# Reshaping a nanobody against a PqqD family protein

The target, a PqqD family protein from an unclassified Microbacterium: MTAGFRVTDRVGVIDEGEVLYAATLPRGPIVVLEGTAALVWREACSGPADTLVERITPLVDAGSIDIAGSVTTFMEDLVARGLLERT

The starting binder, a nanobody of 124 residues: QVQLVESGGGLVQAGDSLTLSCAASGRTLFITVMGWFRQHPGKEREFVASINGVSRKQYYADSVKGRFTISRDDVKNMVYLQMNSLKPEDTAVYYCAASNYPVSSIREDDFDYWGQGTQVTVSS

Predicted complex (target, then binder):
Amino acid sequence: MTAGFRVTDRVGVIDEGEVLYAATLPRGPIVVLEGTAALVWREACSGPADTLVERITPLVDAGSIDIAGSVTTFMEDLVARGLLERT
Amino acid sequence: QVQLVESGGGLVQAGDSLTLSCAASGRTLFITVMGWFRQHPGKEREFVASINGVSRKQYYADSVKGRFTISRDDVKNMVYLQMNSLKPEDTAVYYCAASNYPVSSIREDDFDYWGQGTQVTVSS
Repeated sequence: MTAGFRVTDRVGVIDEGEVLYAATLPRGPIVVLEGTAALVWREACSGPADTLVERITPLVDAGSIDIAGSVTTFMEDLVARGLLERT
Repeated sequence: QVQLVESGGGLVQAGDSLTLSCAASGRTLFITVMGWFRQHPGKEREFVASINGVSRKQYYADSVKGRFTISRDDVKNMVYLQMNSLKPEDTAVYYCAASNYPVSSIREDDFDYWGQGTQVTVSS
């Protein structure tokens, strides 16, 4: 099985396209993911972790920004918050 | 991994105007909200203003509405606070803050990154 990410049990997600809302139920704080953050969440949950950066790179206009480092830190934070977990 | 650097603070007279600037650098790809908080001597930090770079919505504390204006330059990764009609009560250290996950755009706990602060002093 290819390593990836999935939404943690007891996390509610409302995906409205441009904006994604996620929270640990029943009373966790609501996290609001907009723009690139929502895009990366969706790609992380729908494909292998080891291709995530390659799949994101053509979808964002980041110029010289360190996309790989930014995505890594972002995913680590979502896992640390208990919103996503590694599979 | 994100650095925020404030500038533009100083000593001014009541009724004067002042513009604060904040430059963001580093891993800024996911920053959605940038804003300003301030801390009066001996008090907790309080919200001043914020702006969401995706929705472009602006938020202000009641105490500054009509006098302060926040704006953002996404090309330069800058946020600005224009402070007009300054009062001695505005004297504080002003901190730039930024958030990847704006649970709210006004709560201190929802901001992930912080600058070191710039002093604004408004004399009578």

The site includes a target strand running from Val31 to Glu34, helical residues such as Thr36, Ser70, Phe74 and Asp77, and nearby loops. Residues are numbered sequentially along each chain, without an antibody numbering scheme. All structures and outcomes here are unverified predictions from a structural model. Each mutant is built on and compared with the baseline, the best design so far.

## CDR3 and the target strand

Are alanine in place of the binder's Pro102 and asparagine in place of Asp112 expected to increase affinity? Yes, an increase is expected, and both carry forward. The starting nanobody has no reliable placement, whereas Ala102 rests against the target's Val32 and Glu34 and forms a backbone-to-backbone hydrogen bond with Val32. Asn112 makes no consistent contact. Alanine offers a backbone NH that proline lacks, which may suit strand pairing, but neither substitution is tested alone.

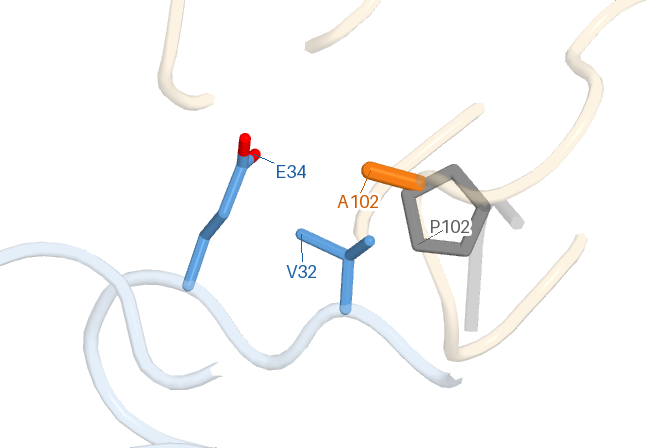
Alanine in place of Pro102 beside target Val32 and Glu34, with the old side chain gray, the new one orange and target residues blue. In every panel, a dashed line is a polar contact in that particular model; the text goes by what most predictions agree on, which may be fewer bonds.

Is complex formation favoured or disfavoured by asparagine in place of the binder's Val103? Favoured, in the model, and this becomes the baseline. Valine only grazes the target's Ile30, Val31 and Val32. Asparagine lies against both valines and hydrogen-bonds to the backbone of Ile30 and Val32. These bonds may outweigh the loss of a salt bridge between binder Arg27 and target Asp66.

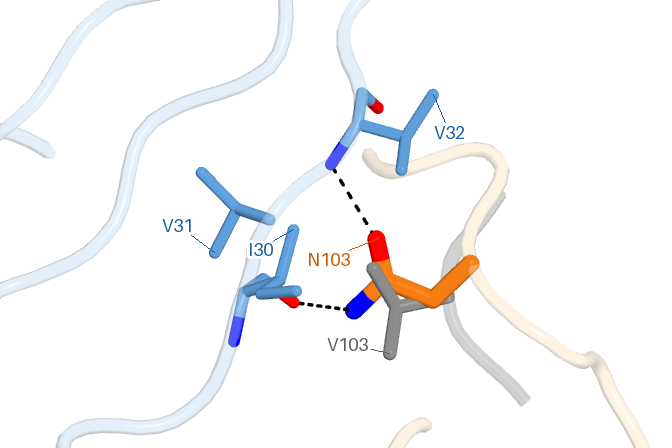
Asparagine in place of Val103, with target Ile30, Val31 and Val32.

## CDR loops along the helices

Is the mutant with lysine in place of Arg27 and valine in place of Tyr101 predicted to be the better binder? No, it is predicted to be far worse. Lys27 still touches the target's Gly69 but loses Ser70 and a hydrogen bond to Thr73. Tyr101 covers target Leu33, Phe74, Leu78 and Arg81 and hydrogen-bonds to Asp77, while valine reaches only Val31 and Leu33. Losing the ring is a plausible cause, though both substitutions shed contacts and others shift around them.

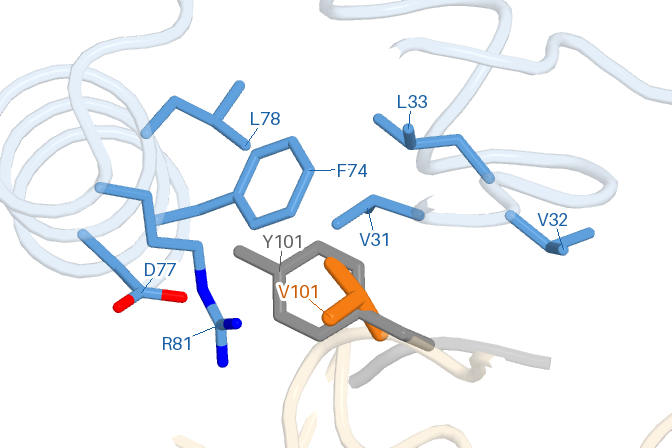
Valine in place of Tyr101, with target residues including Leu33, Phe74 and Asp77.

How should glutamate in place of the binder's Tyr101 rank against the baseline? Far below it in predicted binding, with no dependable placement on the target. Glutamate removes the ring and would put a negative charge near the target's Asp77 and the nonpolar Leu33, Phe74 and Leu78, probably a poor match on both counts.

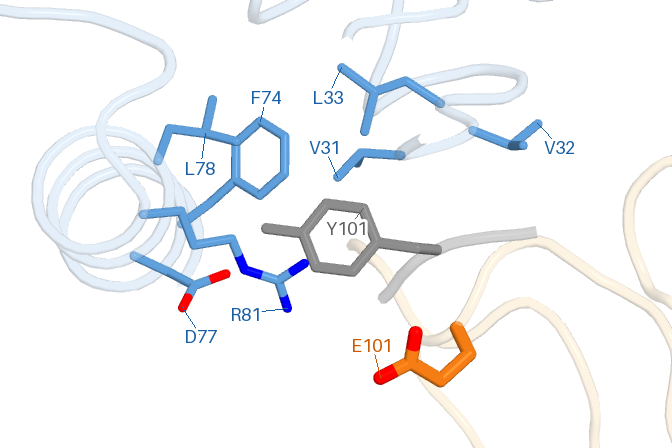
Glutamate in place of Tyr101, with target residues including Phe74, Asp77 and Arg81.

Is isoleucine in place of the binder's Leu29 expected to increase affinity? No; a decrease is expected. Leucine touches the target's Thr36, Ile67 and Ser70, while isoleucine keeps only Ser70 and shifts toward Ala62 and Ile65. The Arg27 salt bridge to target Asp66 returns without rescuing the mutant. Since these side chains are isomers, shape seems to matter here.

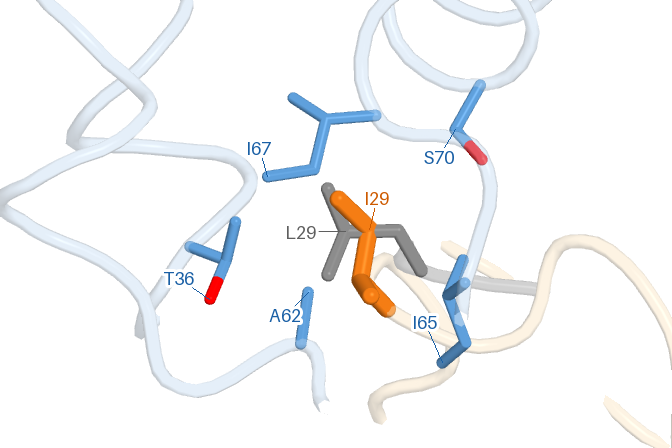
Isoleucine in place of Leu29, with target Thr36, Ala62, Ile65, Ile67 and Ser70.

Does histidine in place of the binder's Phe30 favour or disfavour the complex? It is predicted to disfavour it strongly, leaving the nanobody's position uncertain. Phenylalanine occupies a largely nonpolar pocket formed by the target's Thr36, Ala37, Val40, Ser70, Val71 and Phe74. Histidine's polar nitrogens would probably be costly to bury there.

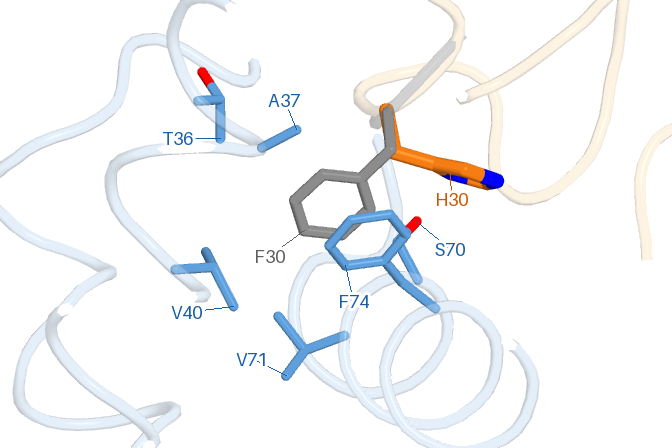
Histidine in place of Phe30, laid onto the earlier design's pose, with target residues including Val40, Val71 and Phe74.

Is the mutant with arginine in place of Asn52 and tyrosine in place of Asn100 predicted to bind better? No, it is predicted to bind worse. In CDR2, Arg52 turns a hydrogen bond with the target's Glu34 into a salt bridge. Tyr100 keeps target Phe74 and adds Asp77. Both look like gains, but binder Leu29 loses target Thr36, and this mutant cannot show which substitution is responsible.

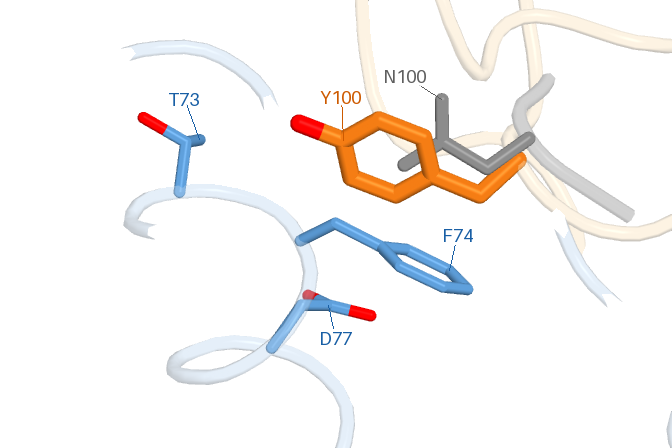
Tyrosine in place of Asn100, with target Thr73, Phe74 and Asp77.

Where should leucine in place of the binder's Phe30 rank? Above the baseline in predicted binding, so it takes over. Leucine touches the same target residues as phenylalanine, including Ala37, Val40, Val71 and Phe74, so the contacts do not explain the gain. A smaller, more flexible hydrophobic side chain may simply fit more comfortably.

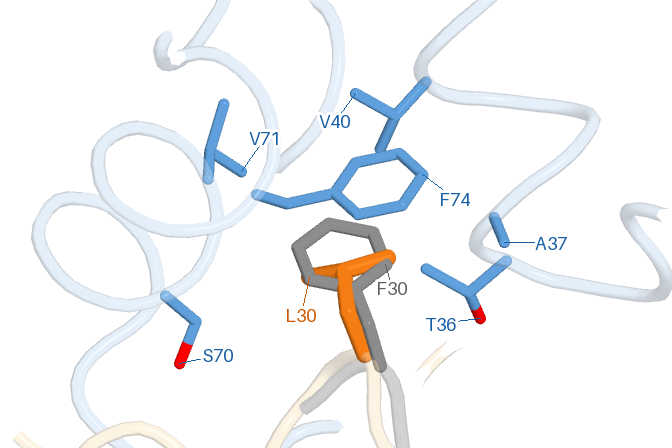
Leucine in place of Phe30, with target Thr36, Ala37, Val40, Ser70, Val71 and Phe74.

With Leu30 now beside it, is isoleucine in place of the binder's Leu29 expected to raise affinity? No; a decrease is again expected. Isoleucine keeps the target's Ile67 and Ser70 but trades Thr36 for Ile65 and loses a backbone hydrogen bond with Ser70. Both isoleucine mutants lose Thr36, suggesting that branching close to the backbone fits poorly.

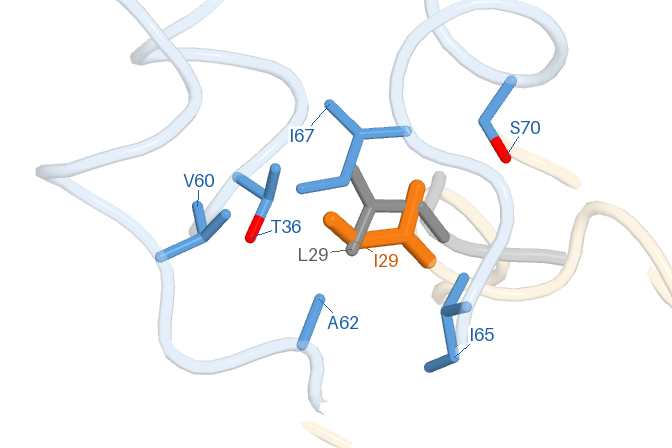
Isoleucine in place of Leu29, with target residues including Thr36, Ile65, Ile67 and Ser70.

## Between the strand and the helices

Is the complex favoured or disfavoured by phenylalanine in place of Tyr101 together with histidine in place of Asn103? Disfavoured, according to the model. Phe101 preserves the ring's packing but has no hydroxyl to bond with the target's Asp77. His103 keeps the hydrogen bond to the backbone of target Val32 and loses the one to Ile30. Either loss could contribute.

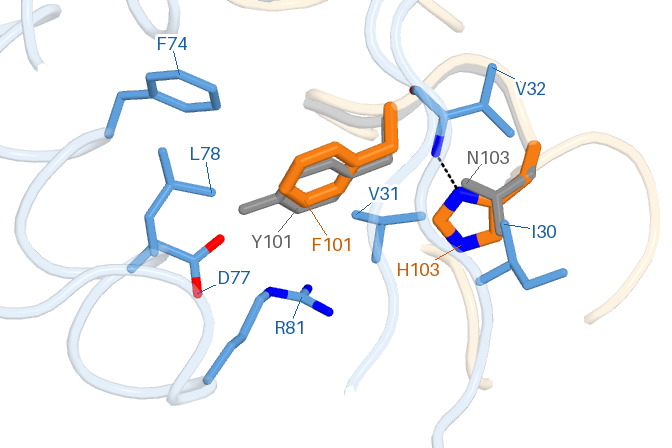
Phenylalanine in place of Tyr101 and histidine in place of Asn103, with target residues including Ile30, Val32 and Asp77.

Do lysine in place of Leu30 and threonine in place of Asn103 make a better predicted binder? No, a far worse one, which the model cannot place with confidence. Lysine would bring a charge into the nonpolar pocket, and threonine may be too short for asparagine's bonds to the target strand. Burying a charge seems the likelier problem, but the two are not separated here.

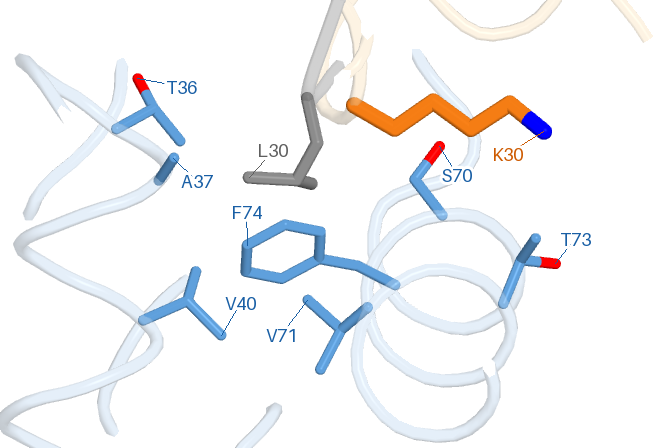
Lysine in place of Leu30, with target residues including Ala37, Val40, Val71 and Phe74.

How should leucine in place of the binder's Arg27 rank? Below the baseline in predicted binding. Leucine keeps the target's Gly69 and Ser70, adds Asp66 and makes a backbone hydrogen bond with Ser70, while binder Leu29 loses its own bond to that serine. Arginine's hydrogen bond to target Thr73 also disappears, hinting that a polar side chain serves this position better.

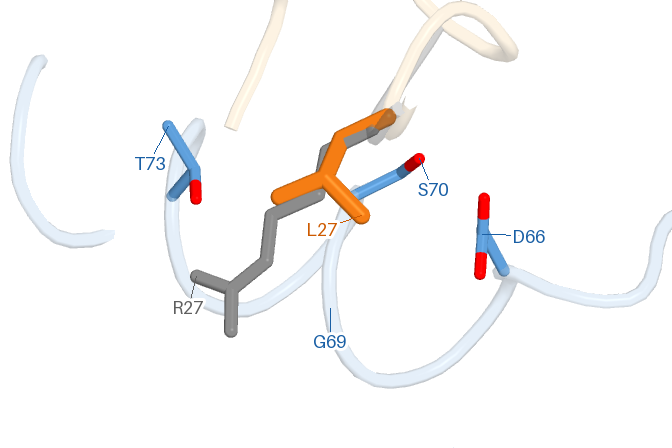
Leucine in place of Arg27, with target Asp66, Gly69, Ser70 and Thr73.

Is restoring valine in place of the binder's Asn103 expected to increase affinity? No; little change is expected, and asparagine stays. Valine gives up the bonds to the backbone of target Ile30 and Val32 and makes no lasting contact, so the contacts do not account for the tie. Asparagine's earlier advantage may depend on the rest of the binder, which now carries Leu30.

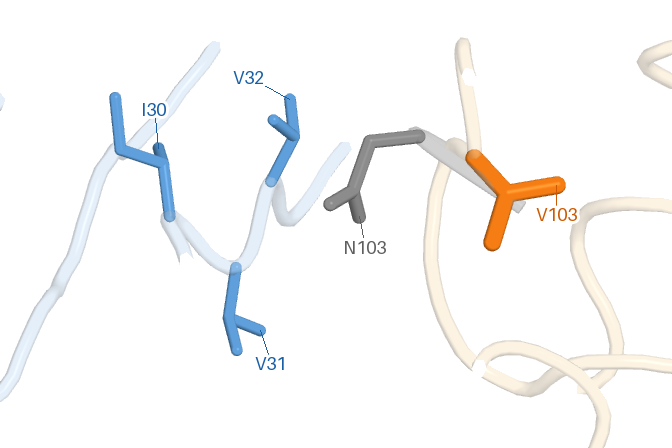
Valine in place of Asn103, with target Ile30, Val31 and Val32.

Does tyrosine in place of the binder's Asn100, on its own, favour or disfavour the complex? It is predicted to favour it, and the mutant becomes the baseline. Asparagine touches only the target's Phe74, while the larger ring also lies against Asp77, plausibly covering more of the helix. This casts suspicion on Arg52 in the earlier pairing, although position 30 has also changed since then.

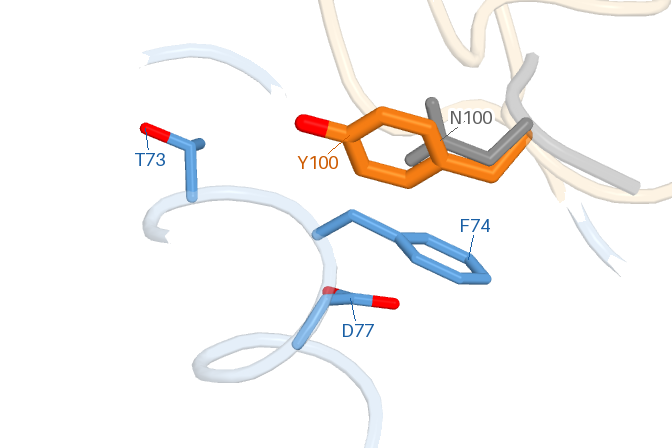
Tyrosine in place of Asn100, with target Thr73, Phe74 and Asp77.

Is the mutant with tyrosine in place of Leu30 predicted to be the better binder? No, it is predicted to be far worse. Tyrosine keeps leucine's partners and reaches the target's Val40, which leucine no longer touches in this baseline, but binder Leu29 loses target Thr36. The similarly sized phenylalanine was tolerated earlier, so a buried hydroxyl, perhaps with some crowding, is the likely cost.

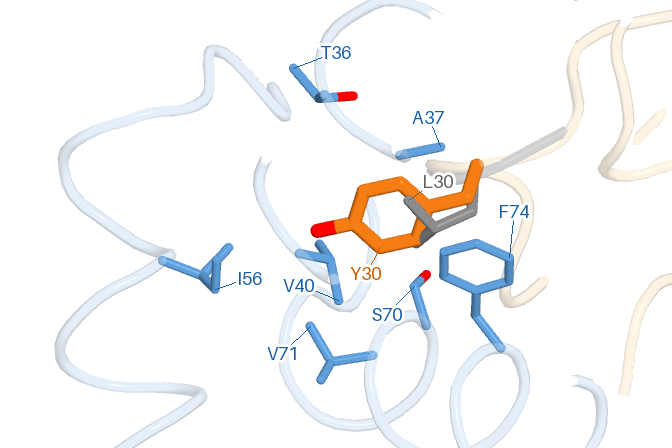
Tyrosine in place of Leu30, with target residues including Thr36, Val40, Ile56 and Phe74.

Where should threonine in place of the binder's Asn103 rank by itself? Below the baseline in predicted binding. Threonine loses the bonds to the target backbone and only brushes Ile30 and Val31. Binder Thr32 gains contacts with target Leu33 and Glu34, but Arg27, Tyr101 and Ala102 lose target Thr73, Phe74 and Val32, respectively. Because valine lost the same bonds at no clear cost, this wider rearrangement may be the better explanation.

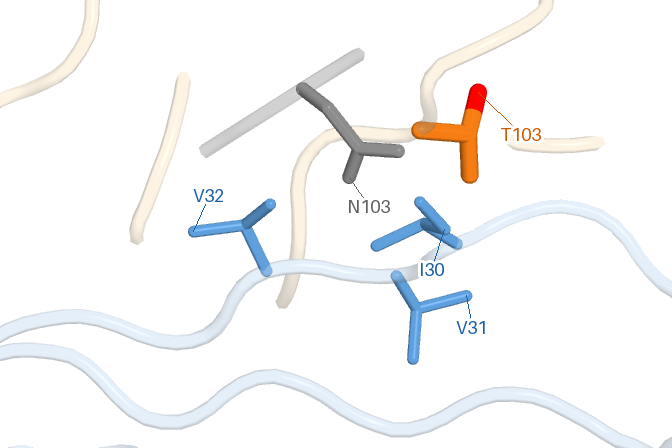
Threonine in place of Asn103, with target Ile30, Val31 and Val32.

## CDR1 at the margins of the site

Is asparagine in place of the binder's Arg27 expected to increase affinity? No; about the same affinity is expected, and arginine stays. Asparagine retains the target's Gly69 and Ser70 and the hydrogen bond to Thr73, and adds a bond to the Gly69 backbone. Binder Tyr100 also picks up target Thr73. Set beside the leucine mutant, this suggests that hydrogen bonding matters more here than charge.

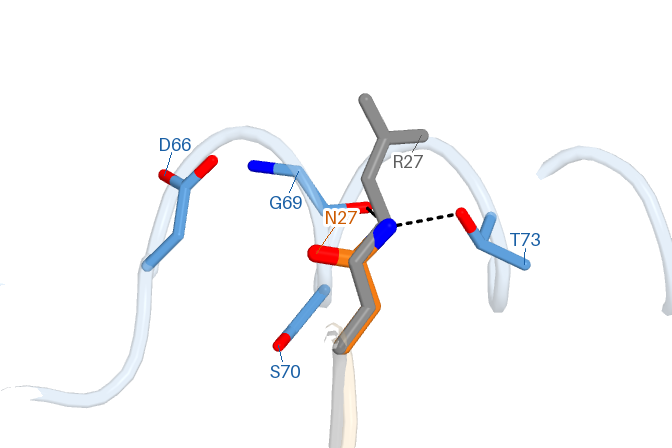
Asparagine in place of Arg27, with target Asp66, Gly69, Ser70 and Thr73.

Is complex formation favoured or disfavoured by leucine in place of the binder's Thr32? Neither; it is predicted to be essentially unaffected, and threonine stays. Threonine hardly reaches the target's Glu34, while leucine rests against it. A nonpolar side chain probably gains little from a charged partner.

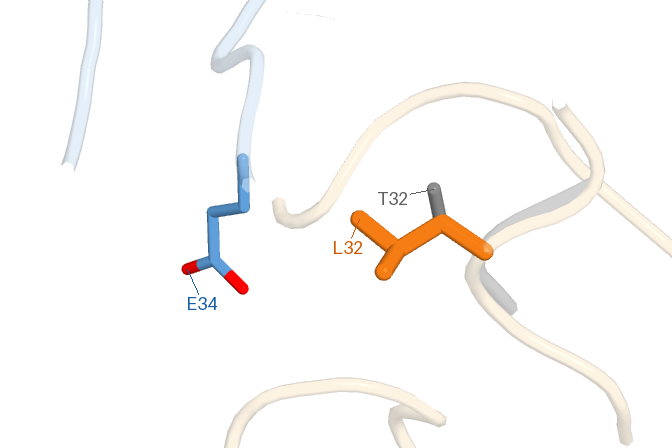
Leucine in place of Thr32, with target Glu34.

## The whole interface

The best design overall carries Leu30, Tyr100, Ala102, Asn103 and Asn112. It has a confidently modelled interface and is predicted to bind far better than the starting nanobody.

Its sequence: QVQLVESGGGLVQAGDSLTLSCAASGRTLLITVMGWFRQHPGKEREFVASINGVSRKQYYADSVKGRFTISRDDVKNMVYLQMNSLKPEDTAVYYCAASYYANSSIREDDFNYWGQGTQVTVSS

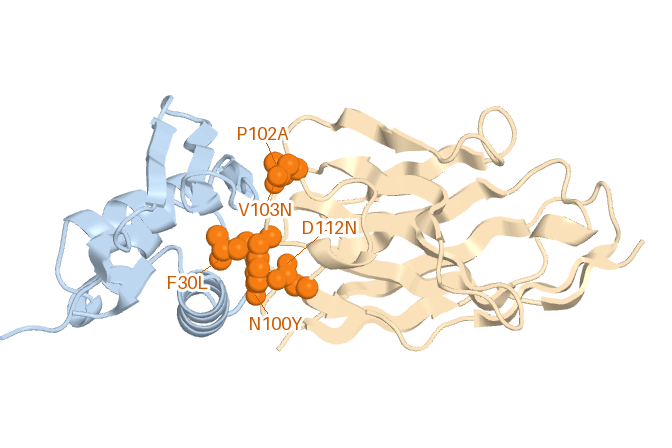
The whole final complex, with the target pale blue, the binder pale orange and side chains that differ from the start as orange spheres.

What does this target want from a binder? The predictions favour a hydrophobic side chain at binder position 30, preferably leucine, in the pocket beside target Ala37, Val71 and Phe74. They favour leucine at 29, reaching target Thr36, and a hydrogen-bonding residue at 27, facing Thr73. In CDR3, they favour tyrosines at 100 and 101 against target Phe74 and Asp77, with Tyr101 hydrogen-bonding to the aspartate.

Along the target strand, the favoured design pairs the backbone of Ala102 with Val32. Ala102 is never tested apart from Asn112, which bonds to target Asp77 in the final model. Asparagine suits binder position 103, though valine can match it.

The predictions argue against polar groups at binder position 30, glutamate or a missing ring at 101, isoleucine at 29, leucine at 27 and threonine at 103. Extra contacts alone do not ensure better predicted binding.